# Shaping a nanobody against chemotaxis protein CheX

The starting design is a 115-residue nanobody (VHH), modelled against the strands and neighbouring loops of the bacterial chemotaxis protein CheX. All structures and binding outcomes here come from computation, not measurement.

Target sequence: MNQELVIDKTIVSEFINAVKKVLNITAGEDVKDQVSYLEKSAEIPGEISATIDIEGDLRGKVAVSFARDYARTITSKIIGCDESELSEEDVEEGMGEIVNQVTGKVRTDLWNYGYRFNISIPEIINAPISQIQTYEIIPVHIIVFKANKSMFAVQINVQEKNIL

Starting nanobody: QVQLQESGGGLVQAGGSLRLSCAASGSILENYLWTWYRQAPGKQREWVATMFDDDDTLYASSVEGRFTLSRDNAKNTVYLQMNSLKPEDTAVYYCNLVQSGGSYWGQGTQVTVSS

This is the structural model for those sequences.
Amino acid sequence: MNQELVIDKTIVSEFINAVKKVLNITAGEDVKDQVSYLEKSAEIPGEISATIDIEGDLRGKVAVSFARDYARTITSKIIGCDESELSEEDVEEGMGEIVNQVTGKVRTDLWNYGYRFNISIPEIINAPISQIQTYEIIPVHIIVFKANKSMFAVQINVQEKNIL
Amino acid sequence: QVQLQESGGGLVQAGGSLRLSCAASGSILENYLWTWYRQAPGKQREWVATMFDDDDTLYASSVEGRFTLSRDNAKNTVYLQMNSLKPEDTAVYYCNLVQSGGSYWGQGTQVTVSS
């Protein structure tokens, strides 16, 4: 069995911590990591997703998927305006900001564990997380978060670079 | 490991009610999601409702106000009370339990709502 294909629990924990911290700091939202598990595709509800690629000592794709109402709420708090004033482009930018800050914080926190990697510009997809294309040979970790009157998923389709 | 068994499906007239049950065998862990999905012929599977381990619930907008989740911890069973049923609710209903390390599905129960 090739254990290098499943990322270390420490890496998963850093993603969980980053999601919690970023949402608290940027939007005043407290969320709970409800469950995490391995799955090829998740059927967690969501209407808008943001993805980001990473490359280096970790490589693959990270995605966040929200219900549209929750995405609007989070974006309104990031920008500091009323939800009714948001355009669709504003919501997409808010989603991109979230995934960018989450992966950026993970990058910073994993520096102390010796990981070096770069992150891409986010891509927004008006679709649930189940429609996000994954790298078939890389395991998919799904983390489901409970939020106030919503739930959302983070998909980690990432592996440690195999140098050994 | 957990096994799930749905029951309570059937044929009902529009405006009627049904109660679905999903009984779990095996160990349910501290943190979980207990979810109902449905799939109509020729359509993709659709999320219906989720119960969290703390009894909080979320519902799809298409069923909110008509469907209610409840739980009997002594029987390791979750119920979906479906009221004011519409022909659009016709589908196979699937129970799903997600907990640490696993996602478990039942075989489904057919609900048919006639006009």

Numbering is sequential along each chain, not an antibody scheme. In CDR1, Leu33 rests against CheX Gln34, Val35 and Val144. In CDR2, Asp54 and Asp56 form salt bridges with CheX Lys146, while Thr50, Phe52 and Leu58 gather around CheX Met151. In CDR3, Val98 and Ser103 lie against CheX Tyr37. The framework reaches CheX Glu43 and Pro45.

Each mutant is made from, and compared with, the best design so far, called the reference. All replacements are in the nanobody, and target residues are marked CheX.

## 1. Positions 31 and 58

Problem: What do p.Asn31Arg and p.Leu58Phe do to the starting design?

Solution: The mutant outperforms it in silico and becomes the reference. In CDR1, Asn31 only grazes the target, whereas the longer arginine hydrogen-bonds to the backbone of CheX Asp33 and Gln34. In CDR2, Phe58 meets CheX Lys149, Ser150 and Met151 as leucine does, but offers a broader, flatter surface. Either replacement could account for the gain.

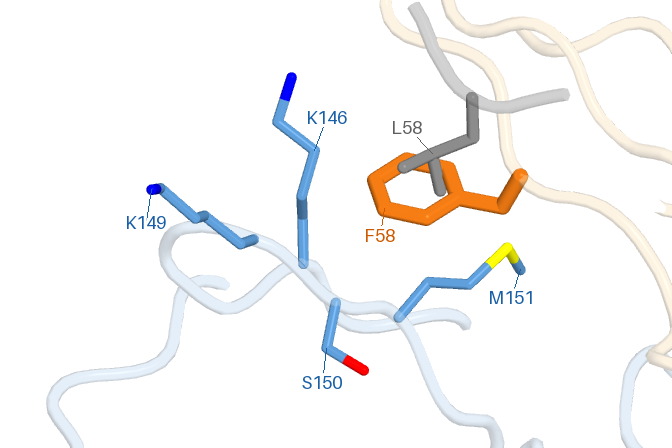
The p.Leu58Phe replacement beside CheX Lys146, Lys149, Ser150 and Met151, with the old side chain gray, the new one orange and target residues blue. The close-ups each come from a single predicted structure, whose polar contacts are dashed; only those that persist from model to model count as bonds in the text.

## 2. Positions 52 and 56

Problem: How does CDR2 respond to p.Phe52Tyr with p.Asp56Lys?

Solution: The mutant ranks far lower, and the reference stays. No reliable pose emerges, so its contacts are unknown. Lysine puts a positive charge where Asp56 pairs with CheX Lys146, and tyrosine brings a hydroxyl to a ring lying against CheX Val144 and Met151. Charge repulsion is a plausible cause, though untested alone.

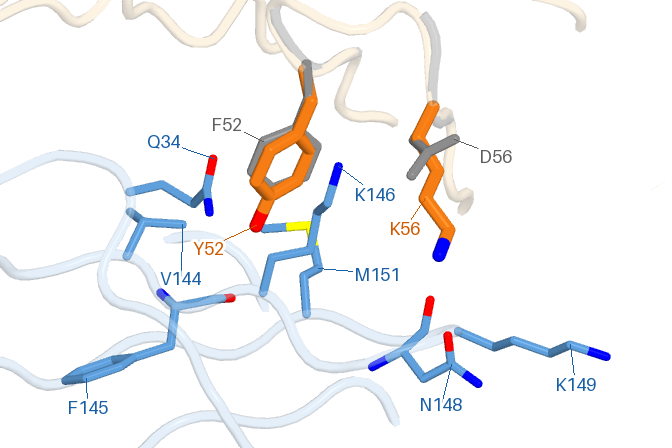
The p.Phe52Tyr and p.Asp56Lys mutant laid onto the earlier pose, near CheX Val144, Lys146 and Met151.

## 3. Positions 53 and 103

Problem: What follows from p.Asp53Glu and p.Ser103Leu?

Solution: Predicted affinity is much lower, so neither is kept. Asp53 has no stable partner, and glutamate only brushes CheX Gln34. In the reference, Ser103 touches CheX Tyr37 and hydrogen-bonds to CheX Glu39. Leucine keeps the ring contact but cannot make that bond, and its bulk may suit this spot poorly.

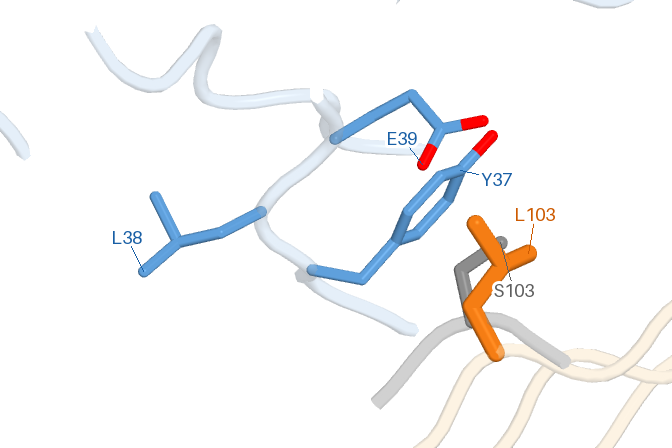
The p.Ser103Leu replacement beside CheX Tyr37, Leu38 and Glu39.

## 4. Position 33

Problem: How does p.Leu33Met fare alone?

Solution: It ranks higher and becomes the reference. Methionine preserves leucine's contacts with CheX Val35 and Val144 and also reaches CheX Tyr37, while Phe58 picks up CheX Lys146. The gain belongs to this one CDR1 replacement, probably because a long, flexible, nonpolar chain fits the hydrophobic patch more fully.

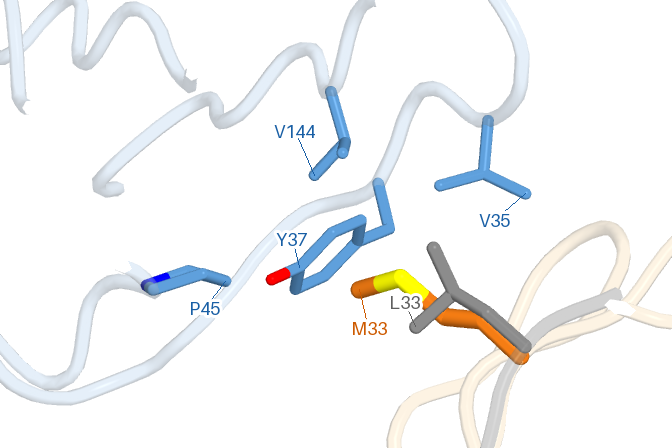
The p.Leu33Met replacement among CheX Val35, Tyr37, Pro45 and Val144.

## 5. Positions 50 and 52

Problem: What happens with p.Thr50His and p.Phe52Ile?

Solution: This mutant underperforms heavily in silico and is set aside. His50 keeps threonine's contact with CheX Met151 and extends to CheX Pro45. Ile52 loses phenylalanine's reach to CheX Val144, and Met33 parts from CheX Val35. A bulky ring at 50 or a branch near the backbone at 52 may disturb the fit.

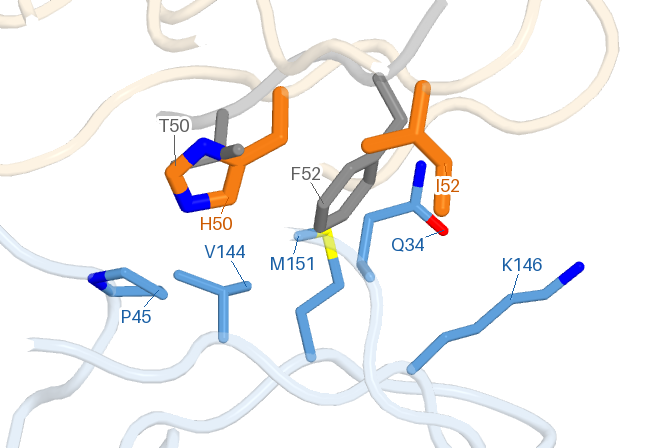
The p.Thr50His and p.Phe52Ile replacements near CheX Pro45, Val144 and Met151.

## 6. Positions 56 and 58

Problem: What is the effect of p.Asp56Gln with p.Phe58Leu?

Solution: The mutant ranks lower, leaving the reference in place. Neutral Gln56 touches CheX Lys146 and hydrogen-bonds to the backbone of CheX Ala147, but gives up the salt bridge. Leu58 lacks the ring's contact with that lysine. The pose shifts, and Met33 leaves CheX Val35 and Tyr37. A looser hold on the lysine may contribute.

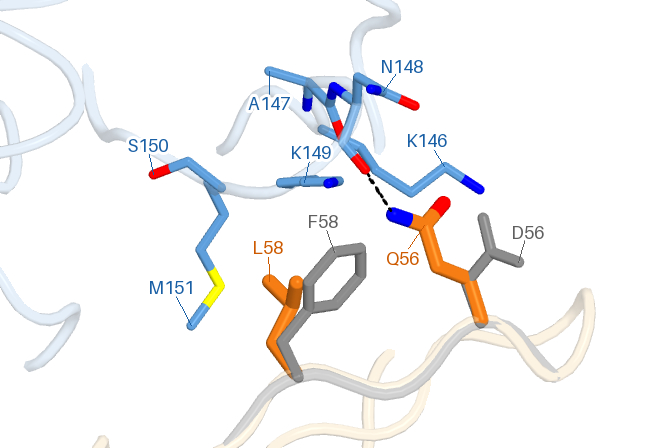
The p.Asp56Gln and p.Phe58Leu replacements near CheX Lys146, Ala147 and Met151, with the old binder laid onto the new pose.

## 7. Positions 58 and 98

Problem: And if p.Phe58Leu is paired with p.Val98Pro?

Solution: Predicted affinity is lower, and the reference holds. In CDR3, proline touches CheX Val35 and Tyr37 as valine does, but constrains the backbone. Leu58 again misses CheX Lys146, and the pose again moves, separating Met33 from CheX Tyr37. The repetition suggests that Phe58 helps seat the nanobody, though neither mutant isolates it.

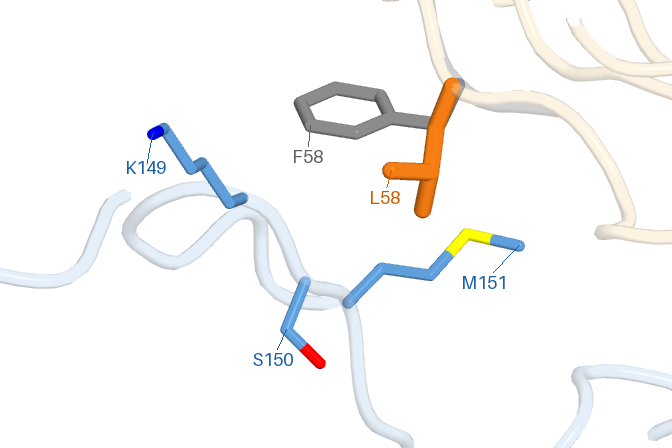
The p.Phe58Leu replacement beside CheX Lys149, Ser150 and Met151, with the old binder laid onto the new pose.

## 8. Positions 52 and 56

Problem: What comes of p.Phe52Asp and p.Asp56Trp?

Solution: The mutant underperforms in silico and is not kept. The salt bridge to CheX Lys146 moves from position 56 to Asp52, while Trp56 lies along CheX Lys146, Asn148 and Lys149. Phenylalanine's contacts with CheX Gln34, Val144 and Met151 disappear. A relocated charge apparently cannot stand in for the original arrangement, with a nonpolar residue at 52 and an acid at 56.

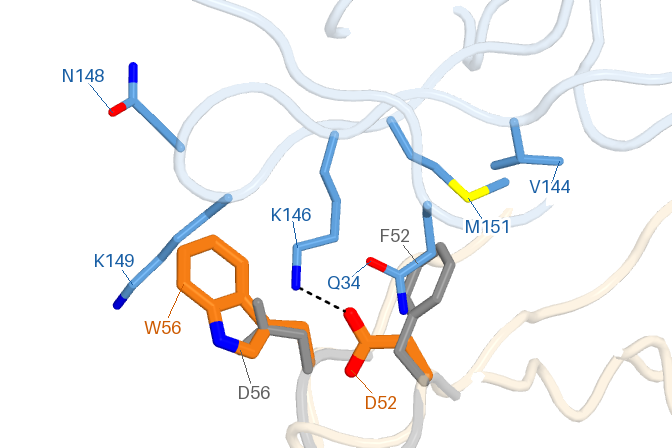
The p.Phe52Asp and p.Asp56Trp replacements around CheX Lys146, Asn148, Lys149 and Met151.

## 9. Positions 56 and 103

Problem: How do p.Asp56Pro and p.Ser103Gln compare with the reference?

Solution: Together they rank far lower, so the reference remains. Proline touches CheX Lys146 but has no charge to pair with it. Gln103 retains serine's contact with CheX Tyr37 and hydrogen bond to CheX Glu39, yet framework Trp105 loses its hold on that glutamate. Both the missing salt bridge and crowding by the longer glutamine could matter.

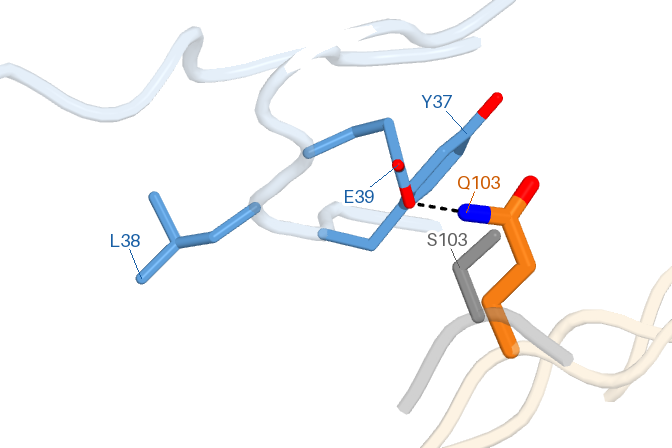
The p.Ser103Gln replacement beside CheX Tyr37, Leu38 and Glu39.

## 10. Positions 52 and 98

Problem: What do p.Phe52Leu and p.Val98Asn change?

Solution: Predicted affinity is higher, and this mutant becomes the reference. Leu52 keeps CheX Gln34 and Lys146 but releases CheX Val144 and Met151. Polar Asn98 keeps CheX Tyr37 and releases CheX Val35. Meanwhile Trp47 reaches CheX Met151, Asp56 settles against CheX Lys146, and Ser103 gains a backbone-to-backbone hydrogen bond with CheX Leu38. The replacements may let their neighbours fit better, but their shares cannot be separated.

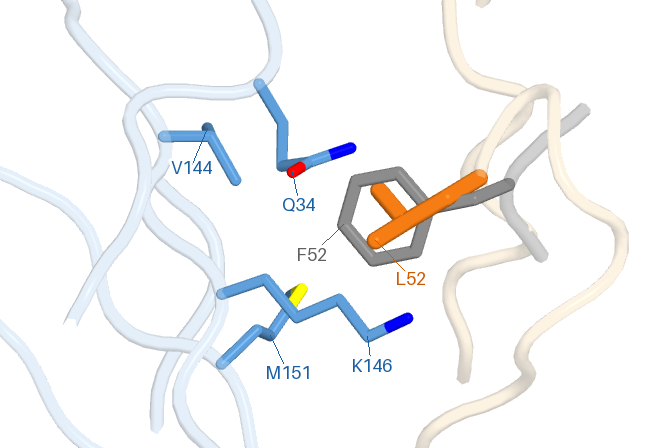
The p.Phe52Leu replacement near CheX Gln34, Val144, Lys146 and Met151.

## 11. Positions 96 and 98

Problem: How does CDR3 respond to p.Asn96Lys with p.Asn98Ile?

Solution: The mutant ranks much lower and is dropped. Asn96 scarcely meets CheX Glu39, whereas lysine forms a salt bridge with it and hydrogen-bonds to the backbone of CheX Glu43. Ile98 still touches CheX Tyr37. However, Ser103 loses its backbone bond to CheX Leu38 and its close fit against CheX Glu39. The new bonds seem not to compensate for a disturbed loop.

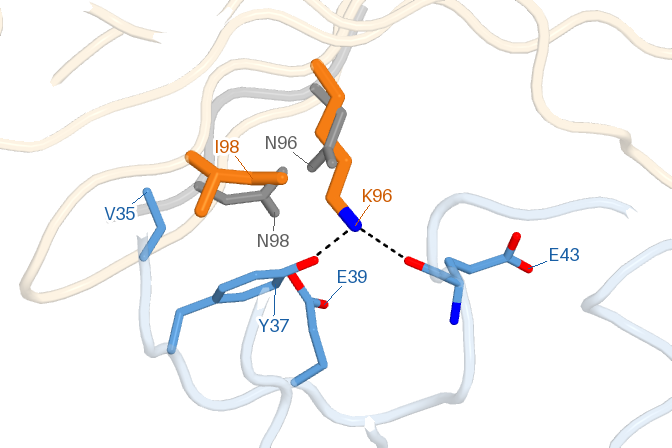
The p.Asn96Lys and p.Asn98Ile replacements near CheX Tyr37, Glu39 and Glu43.

## 12. Positions 32 and 52

Problem: What results from p.Tyr32Asn and p.Leu52Val?

Solution: The mutant underperforms by a wide margin in silico, and the reference stands. Tyrosine and asparagine at 32 both just skim CheX Val35, so their contacts explain little. The shorter Val52 keeps CheX Gln34 but falls short of CheX Lys146, and Asp54 loses its salt bridge there. Leucine's reach may help organize CDR2 around the lysine.

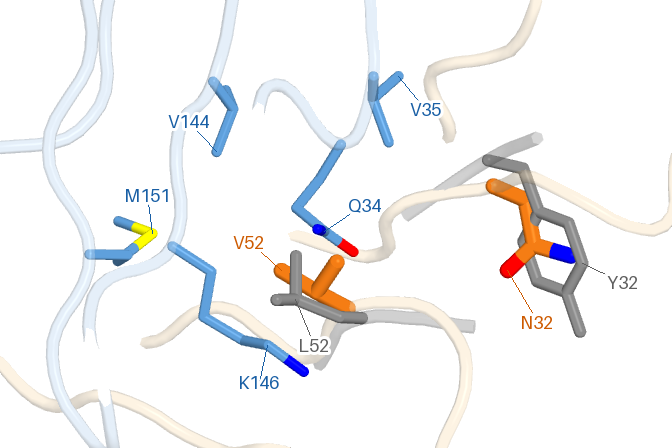
The p.Tyr32Asn and p.Leu52Val replacements near CheX Gln34, Val35 and Lys146.

## 13. Positions 54 and 98

Problem: What about p.Asp54Trp with p.Asn98Ile?

Solution: Predicted affinity is far lower, so both are discarded. Trp54 gives up aspartate's salt bridge to CheX Lys146 and finds no lasting partner. Ile98 stays against CheX Tyr37, but Ser103 loses that ring and its backbone bond to CheX Leu38. The damage could come from either loop.

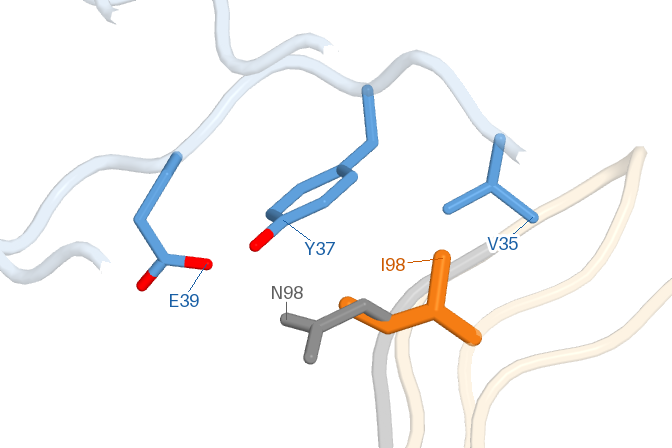
The p.Asn98Ile replacement beside CheX Val35, Tyr37 and Glu39.

## 14. Positions 31 and 53

Problem: Where do p.Arg31Gln and p.Asp53Thr leave the design?

Solution: It ranks about level with the reference, which is retained. Gln31 merely grazes CheX Gln34, without arginine's hydrogen bonds to the target backbone. Position 53 lacks a stable contact before and after. Ser103 also loses its bond to CheX Leu38. These bonds appear dispensable here, so loss of the CheX Leu38 bond alone is unlikely to explain the earlier drops.

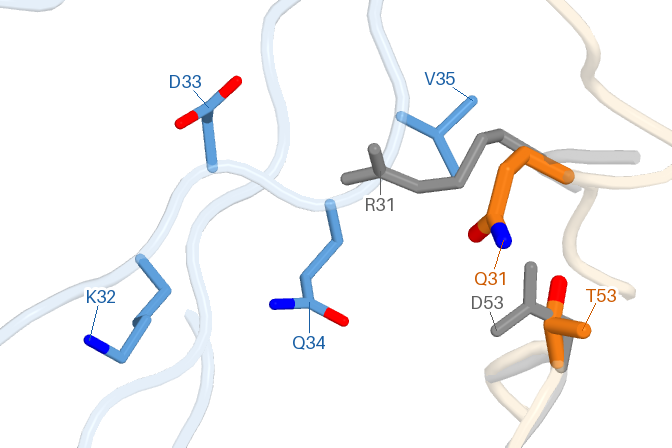
The p.Arg31Gln and p.Asp53Thr replacements near CheX Asp33 and Gln34.

## 15. Positions 98 and 103

Problem: How do p.Asn98Ile and p.Ser103Glu fare together?

Solution: They rank far below the reference and are not carried forward. Ile98 maintains contact with CheX Tyr37. Glu103 hydrogen-bonds to the backbone of CheX Lys40, but puts a negative charge beside CheX Glu39, serine's former partner. Trp105 loses that glutamate too. Repulsion is a likely contributor, although Ile98 has also appeared in other low-ranking mutants.

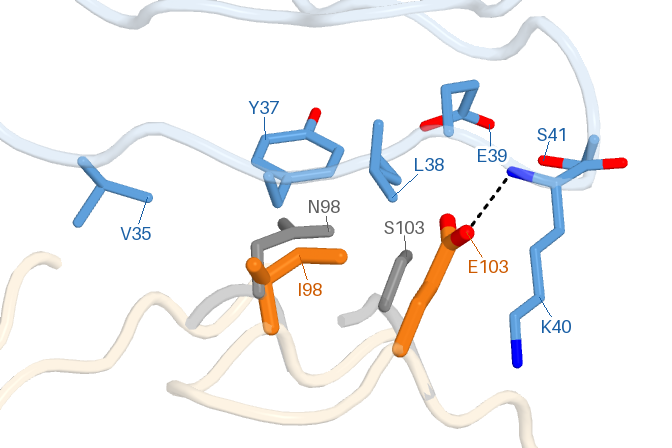
The p.Asn98Ile and p.Ser103Glu replacements near CheX Tyr37, Glu39 and Lys40.

## 16. Positions 31 and 103

Problem: What do p.Arg31Met and p.Ser103His produce?

Solution: The mutant strongly underperforms in silico, and the reference is unchanged. Met31 loses arginine's bonds and has no persistent contact. His103 touches CheX Tyr37 and hydrogen-bonds to CheX Glu39, but lacks serine's snug fit against the glutamate and its backbone bond to CheX Leu38. Since arginine's bonds seem dispensable in mutant 14, histidine's bulk is the likelier cause.

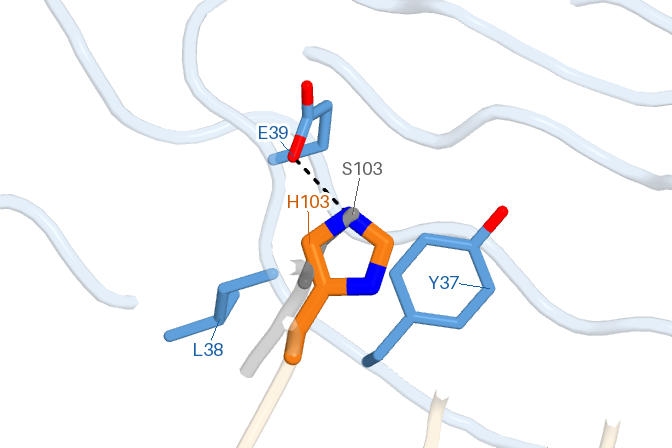
The p.Ser103His replacement beside CheX Tyr37, Leu38 and Glu39.

## The resulting design

The best design is mutant 10, carrying p.Asn31Arg, p.Leu33Met, p.Phe52Leu, p.Leu58Phe and p.Val98Asn. It ranks far higher than the start, and its interface is predicted with confidence.

Final sequence: QVQLQESGGGLVQAGGSLRLSCAASGSILERYMWTWYRQAPGKQREWVATMLDDDDTFYASSVEGRFTLSRDNAKNTVYLQMNSLKPEDTAVYYCNLNQSGGSYWGQGTQVTVSS

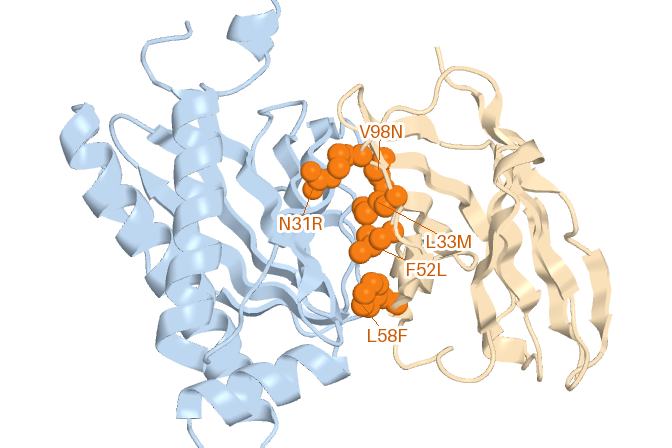
The whole final complex, with CheX pale blue, the nanobody pale orange and side chains that differ from the start as orange spheres.

## What CheX wants from a binder

The predictions favor acids at nanobody positions 54 and 56, paired with CheX Lys146; every mutant replacing either ranks lower. Nearby, they favor leucine at 52, small threonine at 50, and phenylalanine at 58 against CheX Lys149, Ser150 and Met151. Flexible, nonpolar methionine at 33, spanning CheX Val35, Tyr37 and Val144, is the only replacement tested alone. The other preferences are inferred from paired changes.

Along CheX Tyr37 to Glu39, the predictions favor asparagine at 98 and small, polar serine at 103. The framework supplies further contacts, with Trp47 against CheX Pro45 and Met151, and Trp105 against CheX Glu39 and Glu43. Positions 31 and 53 appear to tolerate some polar alternatives.

The predictions disfavor a positive charge facing CheX Lys146, a negative one beside CheX Glu39, isoleucine or valine at 52, isoleucine at 98, and larger side chains at 103, even those that preserve serine's hydrogen bond to the glutamate.